A nanobody against an acyl carrier protein from Sphingomonadales

The starting design is a 123-residue nanobody that uses all three CDR loops to sit against helices and adjoining loops of its target, an acyl carrier protein from Sphingomonadales. All structures and outcomes here are computed, so real binding may differ.

Target sequence: MGRLSEAEVEDTVRAVLRDVLAISEDRMAAFGDETELFGALPEFDSLAVAGVLTELEDRLGILIEDDEVDGDMLATFGALTRFAVARVGV

Starting nanobody, numbered sequentially along the chain: QVQLVETGGGLVQAGGSLRLSCAASGSTSSIILMGWFRQAPGKEREFVATILRKDGFTYYADSVKGRFTISRDNGKNMVYLQMHSLKPEDTAIYYCAANTLRGGSSGDSSRYWGQGTQVTVSS

Structure prediction before any mutation:
């Protein structure tokens, strides 16, 4: 009963991006699997990476190891969500 | 604790090239990305380039794309900025920066800066 669904994890990732990056609700609603993030989204710059990831840890109750942070997991909204889903399921 | 030391700055003619180096020491295994920023007189510090530690993904400011290349040597904890086609507008103090995923428990910063190295491009 304590497991988050994939939809609940996705909702949390969306909320973290909205809150940390100060992106409007309208823009966040348009994010999908292929929406590019790090390297493409101006708000998601090198200064924001640590803030987004630590907030995900806090809200999802997961741990992200330093050596897990790469361009693949930061590339798109879908990639970041799948990364988070994989850690919540453990 | 991470310490960063830049080298390679200097005076160069417009159109010339220069390579900056940044040596990281201390808790370097905790670094998730490194990069370069610059600050011209009277202007705010601006982003130049970033490279991720694990896979080497790179990202550049539009003003330097095609002219600057960031690279790394993780074995030596070094990051480089190769600059080509330099313009007077590139004149600035260049700062190496590194981020860790987590700051220290007492509110330590998760971002570290070097002391900067001056790059001057004459016309």
């Amino acid at each position: 009963m304590g497991r988050l669904s994939e939809a609940e994890v996705e909702d949390t990732v969306r909320a973290v991006l909205r809150d940390v990056l100060a992106i409007s609700e309208d823009r966040m609603a348009a994010f999908g699997d292929e929406t590019e993030l790090f390297g493409a989204l101006p708000e998601f710059d090198s200064l924001a990476v640590a803030g987004v990831l630590t907030e995900l840890e806090d809200r999802l109750g997961i741990l992200i190891e330093d050596d897990e942070v790469d361009g693949d997991m930061l590339a798109t909204f879908g990639a970041l969500t799948r990364f988070a889903v994989a850690r919540v399921g453990v | 604790q991470v310490q960063l030391v830049e080298t390679g700055g200097g005076l160069v003619q417009a159109g010339g090239s220069l390579r900056l180096s940044c040596a990281a020491s201390g808790s370097t295994s905790s670094i998730i990305l490194m990069g370069w920023f610059r600050q011209a007189p009277g202007k705010e510090r601006e982003f130049v380039a970033t490279i991720l530690r694990k896979d080497g993904f790179t990202y550049y400011a539009d003003s330097v794309k095609g002219r600057f290349t960031i690279s790394r040597d993780n074995g030596k904890n070094m990051v480089y900025l190769q600059m080509h086609s330099l313009k007077p507008e590139d004149t600035a103090i260049y700062y190496c920066a590194a981020n860790t995923l987590r700051g220290g428990s007492s509110g330590d910063s998760s971002r570290y800066w070097g002391q900067g190295t001056q790059v001057t491009v004459s016309s």

In CDR1, Ile32 and Leu33 rest on the target's Ser46, Val49, Asp66 and Val69. CDR2 covers the target's loop residues Phe38, Gly39 and Asp70 and reaches the neighbouring Asp67 and Gly71. From CDR3, Leu101 lies against the target's Leu53 and Ile64, Arg102 pairs with its Glu57 and Asp66, and Arg111 meets its Ser46 and Leu47. Each variant is made from the best design so far, the working design, and is compared with it.

The first swap is Tyr59→His in CDR2, where the tyrosine lies against the target's Gly39. It is predicted to be tolerated, with no real gain, and Tyr59 stays. The histidine touches both Phe38 and Gly39, while the binder's Thr50 picks up target Phe38 and its Trp113 picks up target Leu47. Either flat ring seems able to cover this loop.

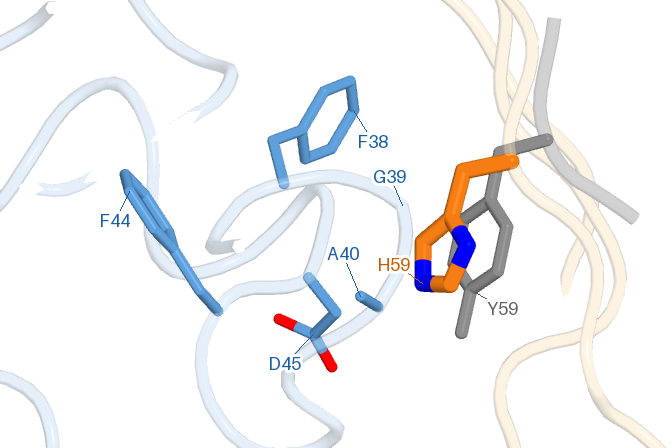
Tyr59→His near target Phe38, Gly39 and Asp45, with the old side chain gray, the new one orange and the target's residues blue. Throughout, dashed lines are the polar contacts of just the one model drawn; the text counts only contacts that most of the models share.

Leu101→Tyr changes the CDR3 residue that nestles against the target's Leu53 and Ile64. The variant scores below the working design and is dropped. It cannot be placed on the target with confidence, so its contacts are unknown. A plausible reading is that this nonpolar patch suits a compact aliphatic side chain better than a long ring tipped with a hydroxyl.

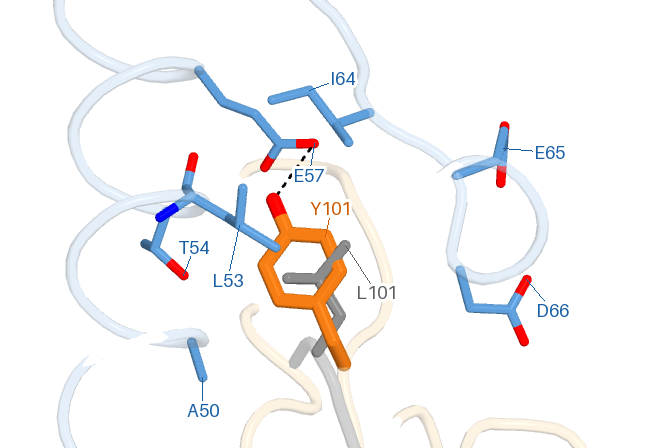
Leu101→Tyr beside target Leu53, Thr54, Glu57 and Ile64.

In CDR1, Ser29→Pro replaces a serine that only grazes the target's Asp66. The variant scores level with the working design and is not kept. Proline grazes the same aspartate, and the loop apparently accepts a stiffer backbone here without profiting from it.

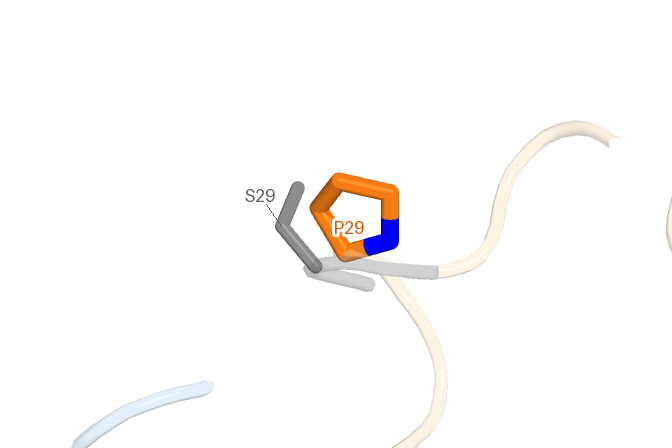
Ser29→Pro, with no target residue close enough to be drawn.

Lys54→Arg alters a CDR2 residue that lies against the target's Asp67 and Asp70 and hydrogen-bonds to the Asp67 backbone. Predicted binding is about unchanged, so the lysine remains. Arginine preserves those contacts, reaches Val69 and forms a salt bridge with Asp70, and the binder's Thr50 gains target Phe38. Lysine already brings positive charge to this acidic stretch, which may be why the new pairing adds so little.

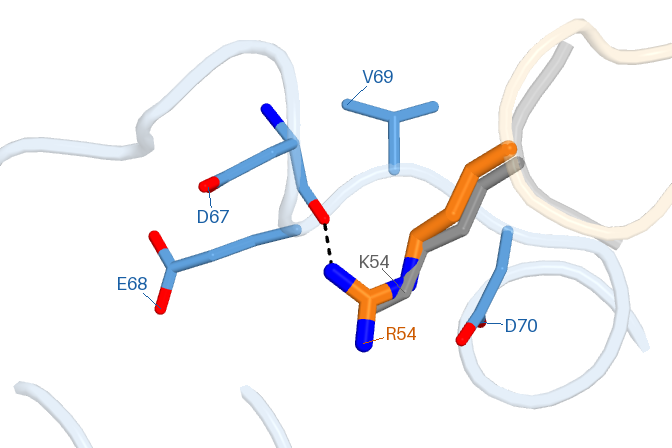
Lys54→Arg alongside target Asp67, Val69 and Asp70.

Ile32→Thr acts on the CDR1 side chain that sits against the target's Asp66 and Val69. This variant is expected to be a much weaker binder and is set aside. No reliable binding position emerges for it. Threonine keeps the branched shape but is smaller and more polar, so the lost hydrocarbon surface against Val69 is a likely cause.

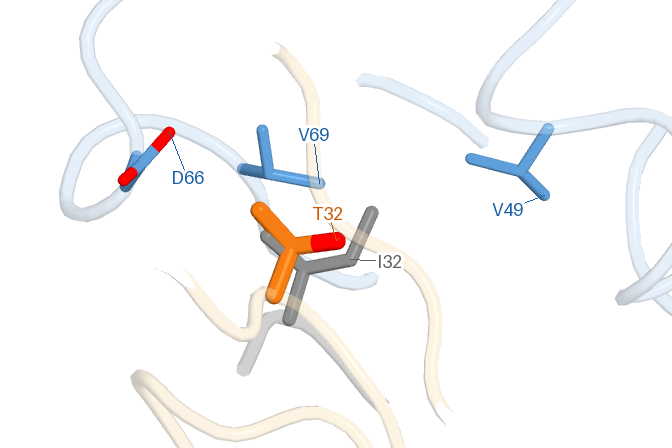
Ile32→Thr facing target Val49, Asp66 and Val69.

Ser29→Gln returns to the serine at the fringe of the target's Asp66. The swap is predicted to be neutral and is not carried forward. Glutamine finds no lasting contact with the target. As with proline, the result suggests that this position contributes little to the interface.

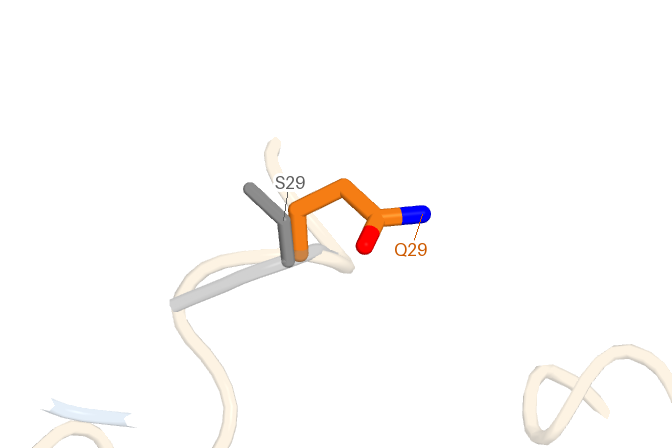
Ser29→Gln, with no target residue within drawing range.

Gly103→Pro falls in CDR3, at a glycine with no consistent target contact. The variant scores above the working design and takes its place. Proline makes no consistent contact either, so the interface does not explain the gain. Replacing the most flexible residue with the most constrained may help hold the neighbouring Leu101 and Arg102 in their binding arrangement.

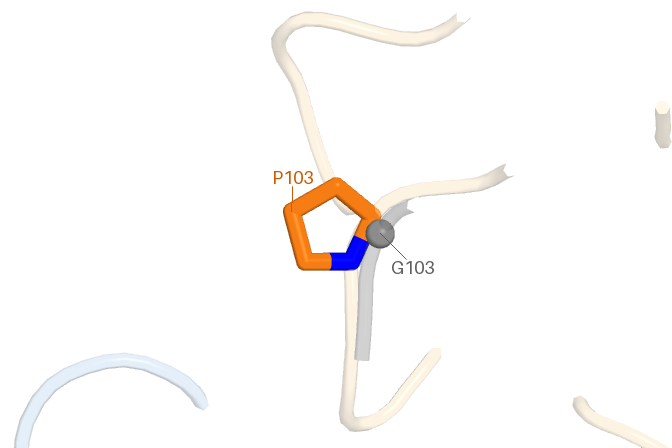
Gly103→Pro, with no target residue near enough to appear.

With Pro103 in place, Thr100→Trp changes a CDR3 threonine that just brushes the target's Ala50. It is predicted to be severely damaging, and Thr100 stays. The modelled complex is too uncertain to read contacts from. There may simply be no room for an indole between the loop and the target helix, since a lightly touching residue need not have free space around it.

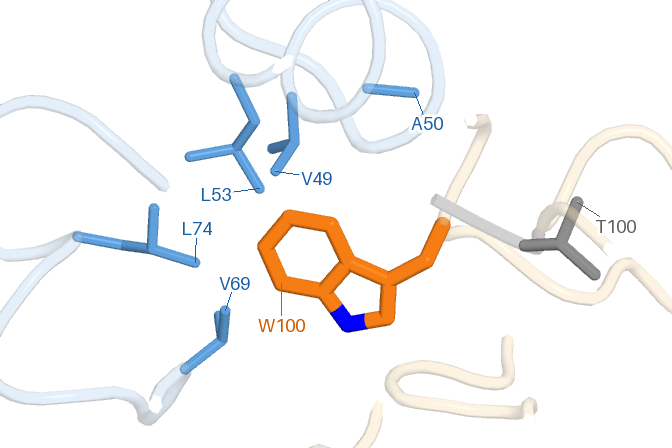
Thr100→Trp near target Val49, Ala50 and Leu53.

Next door, Asn99→Val replaces a residue in light contact with the target's Ser46 and Leu47. The variant is expected to be a stronger binder and becomes the working design. Valine touches the same residues lightly and extends to Ala50, and the binder's Arg111 gains a hydrogen bond to the backbone of target Leu47. A nonpolar side chain probably suits this largely nonpolar helix face better than an amide, and it may help position the rest of CDR3.

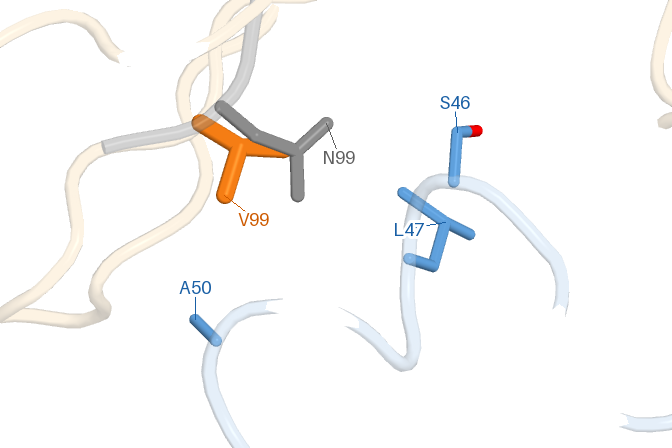
Asn99→Val beside target Ser46, Leu47 and Ala50.

Val99→Ala then shortens the side chain that skims the target's Ser46, Leu47 and Ala50. The variant scores far below the working design, which keeps its valine. Alanine no longer holds any contact with the target. The penalty is large for such light contacts, suggesting that the position needs enough bulk to fill the space or support the loop, as well as nonpolar character.

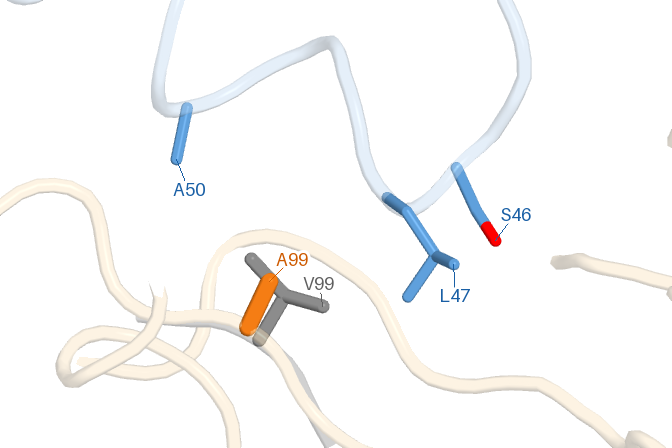
Val99→Ala opposite target Ser46, Leu47 and Ala50.

Further along CDR3, Ser109→Glu changes a residue that does not regularly meet the target. It is predicted to be tolerated without benefit and is not adopted. Glutamate also stays clear, presumably far enough from the acidic target surface that its charge matters little.

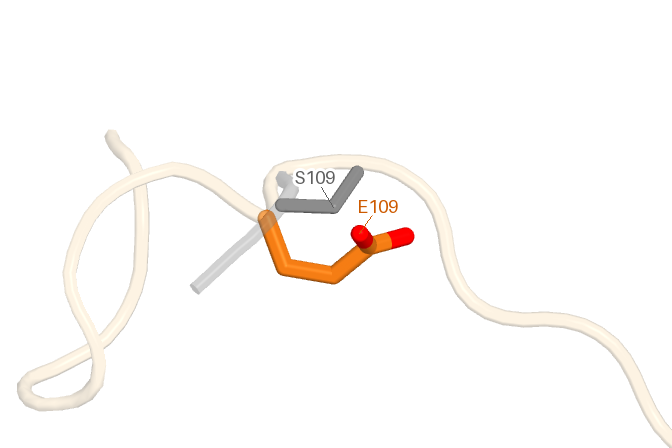
Ser109→Glu, with no target residue close enough to be shown.

Arg102→Tyr replaces the CDR3 arginine that forms salt bridges with the target's Glu57 and Asp66 and a hydrogen bond to its Ile64 backbone. The swap is predicted to be damaging, so Arg102 is retained. Tyrosine still hydrogen-bonds to that backbone, adds a hydrogen bond to Glu57, and lies against Thr54 and Glu57. These neutral contacts apparently cannot substitute for a positive charge among the carboxylates.

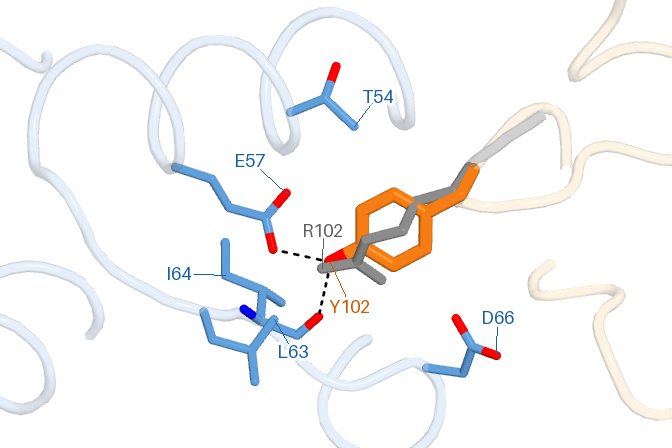
Arg102→Tyr among target Thr54, Glu57, Ile64 and Asp66.

Back in CDR1, Ser30→His alters another serine in marginal contact with the target's Asp66. The variant scores about the same as the working design, and Ser30 stays. Histidine does make a hydrogen bond to Asp66, but at the rim of an interface such a bond may be worth little more than the bonds to water it replaces.

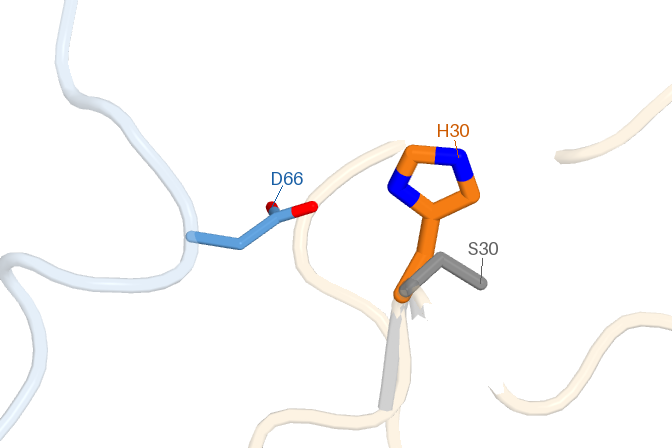
Ser30→His next to target Asp66.

Phe57→Ser removes a CDR2 ring that now rests on the target's Phe38 and Gly71. The swap is predicted to be advantageous and joins Pro103 and Val99 in the working design. Serine barely reaches Gly71. The binder's Leu52 also loses target Phe38, and its Lys54 loses the hydrogen bond to the target's Asp67 backbone. These losses do not account for an improvement, though the ring may have been crowding CDR2 against the target's loops.

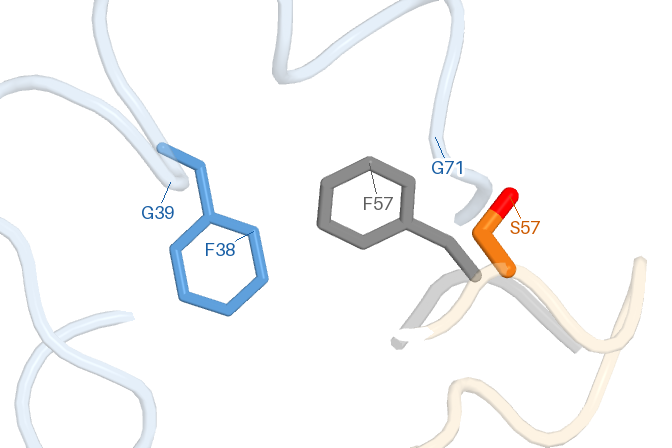
Phe57→Ser near target Phe38, Gly39 and Gly71.

Ile32→His revisits the isoleucine lying against the target's Asp66 and Val69. The variant scores far below the working design and is discarded, with no dependable placement on the target. Histidine is flat and polar where threonine was small and polar. Together they suggest that this spot needs an aliphatic side chain of about isoleucine's size, despite the nearby aspartate.

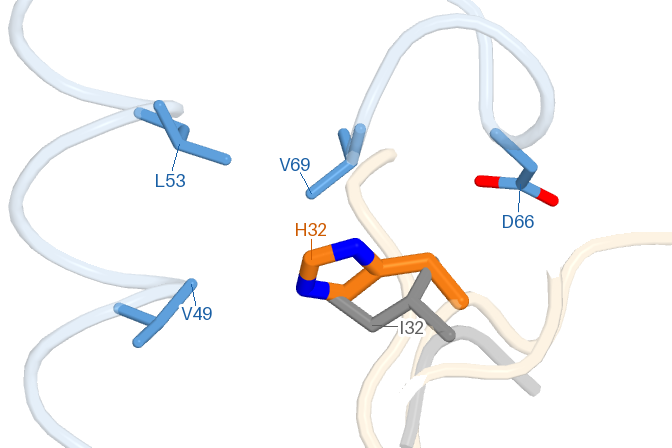
Ile32→His facing target Val49, Leu53, Asp66 and Val69.

Arg102→Ser shortens the arginine, which at this stage pairs with the target's Glu57 and hydrogen-bonds to its Ile64 backbone. A weaker binder is expected, and the arginine stays. Serine makes neither interaction and only brushes Thr54. The binder's Leu101 loses its own contact with target Thr54, although Lys54 regains its bond to the target's Asp67 backbone. Both serine and tyrosine give up the salt bridge, which points to charge as the important feature.

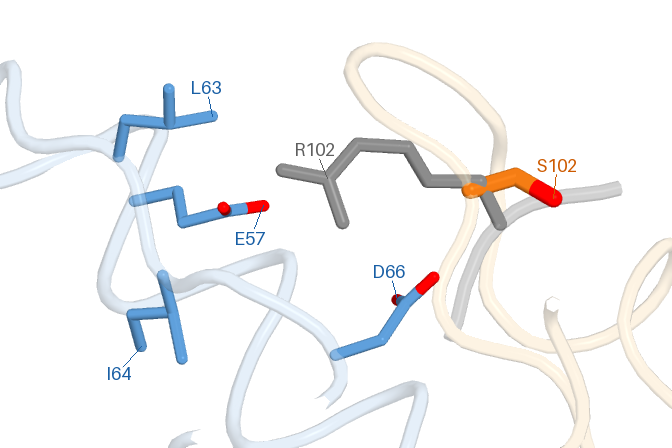
Arg102→Ser near target Glu57, Ile64 and Asp66.

Val99→Leu lengthens the side chain that lightly touches the target's Ser46, Leu47 and Ala50. The two designs score about level, and valine is kept. Leucine settles more firmly on Ala50 but leaves the other two residues. Either medium-sized aliphatic residue seems to supply what the polar asparagine and the small alanine do not.

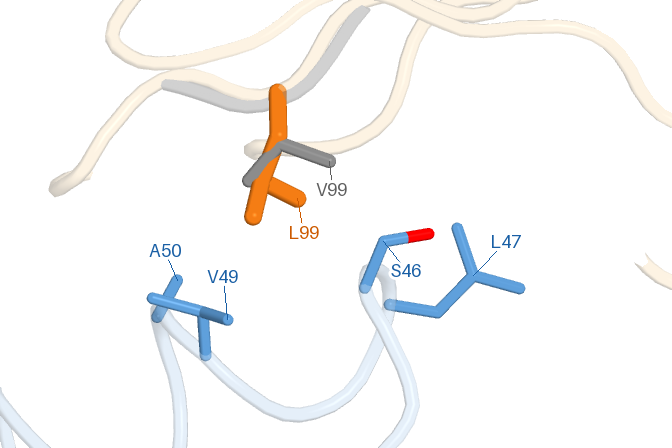
Val99→Leu beside target Ser46, Leu47, Val49 and Ala50.

In CDR2, Leu52→Ile changes the branching of a residue that rests on the target's Asp70. The variant scores below the working design and is not taken up. Isoleucine still rests on Asp70, and the binder's Lys54 recovers its bond to the target's Asp67 backbone, but Thr50 loses a hydrogen bond it had been making to target Ser46. Branching closer to the backbone may shift how CDR2 sits.

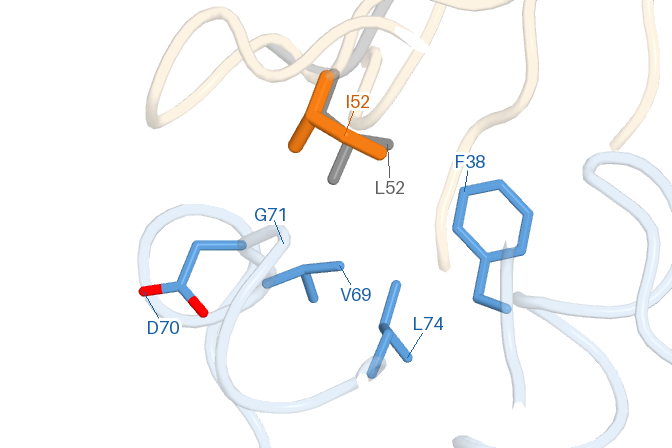
Leu52→Ile near target Phe38, Val69 and Asp70.

Leu52→Phe puts a ring in place of the same leucine against the target's Asp70. This is predicted to be damaging, so Leu52 remains. Phenylalanine spreads across Phe38, Val69, Asp70, Gly71 and Leu74, while the binder's Thr50 gains target Phe38 and Lys54 gains target Glu68 and Val69. However, the binder's Asp55 loses its hydrogen bond to the target's Gly71 backbone, and Tyr59 leaves target Gly39. As with isoleucine, a different shape seems to disturb neighbouring contacts, and the broader packing does not compensate.

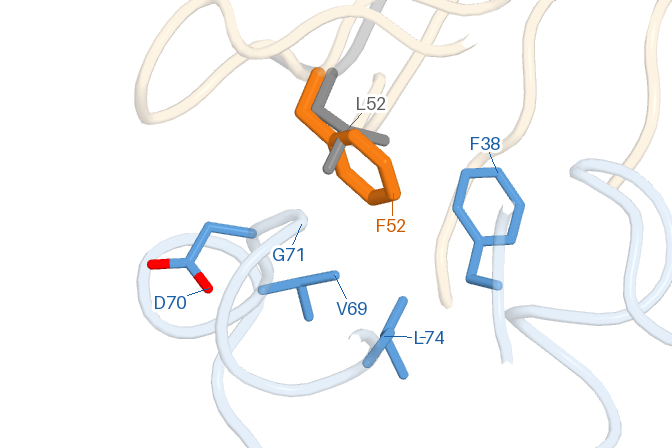
Leu52→Phe among target Phe38, Val69, Asp70, Gly71 and Leu74.

The best design overall carries Phe57→Ser + Asn99→Val + Gly103→Pro. It scores far above the start, and its interface is predicted with confidence.

Final nanobody: QVQLVETGGGLVQAGGSLRLSCAASGSTSSIILMGWFRQAPGKEREFVATILRKDGSTYYADSVKGRFTISRDNGKNMVYLQMHSLKPEDTAIYYCAAVTLRPGSSGDSSRYWGQGTQVTVSS

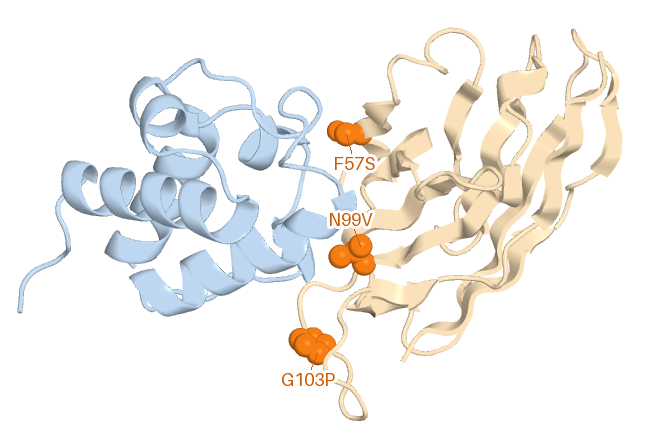
The whole final complex, with the target pale blue, the binder pale orange and the side chains that differ from the start as orange spheres.

The predictions favor a binder that meets this target's nonpolar patches with closely fitting aliphatic side chains and its acidic edge with positive charge. The binder positions that appear to carry the interface are Ile32 against target Asp66 and Val69, Leu52 against Asp70, Leu101 against Leu53 and Ile64, and Arg102, which pairs with Glu57 and bonds to the Ile64 backbone. Around them, Leu33 and Thr50 meet target Ser46, while Arg111 and the framework residues Phe37 and Trp113 gather on target Leu47, though none of these was varied.

The predicted gains come from binder positions that end up touching the target lightly or not at all: valine at 99, where leucine does about as well, serine at 57 and proline at 103. Positions 29, 30, 54, 59 and 109 accept the swaps tried without benefit. The predictions argue against polar residues at 32, large rings at 52, 100 or 101, isoleucine at 52, shrinking 99 to alanine and removing the charge at 102. They favor good fit, and probably a well-supported CDR3, over simply adding contacts.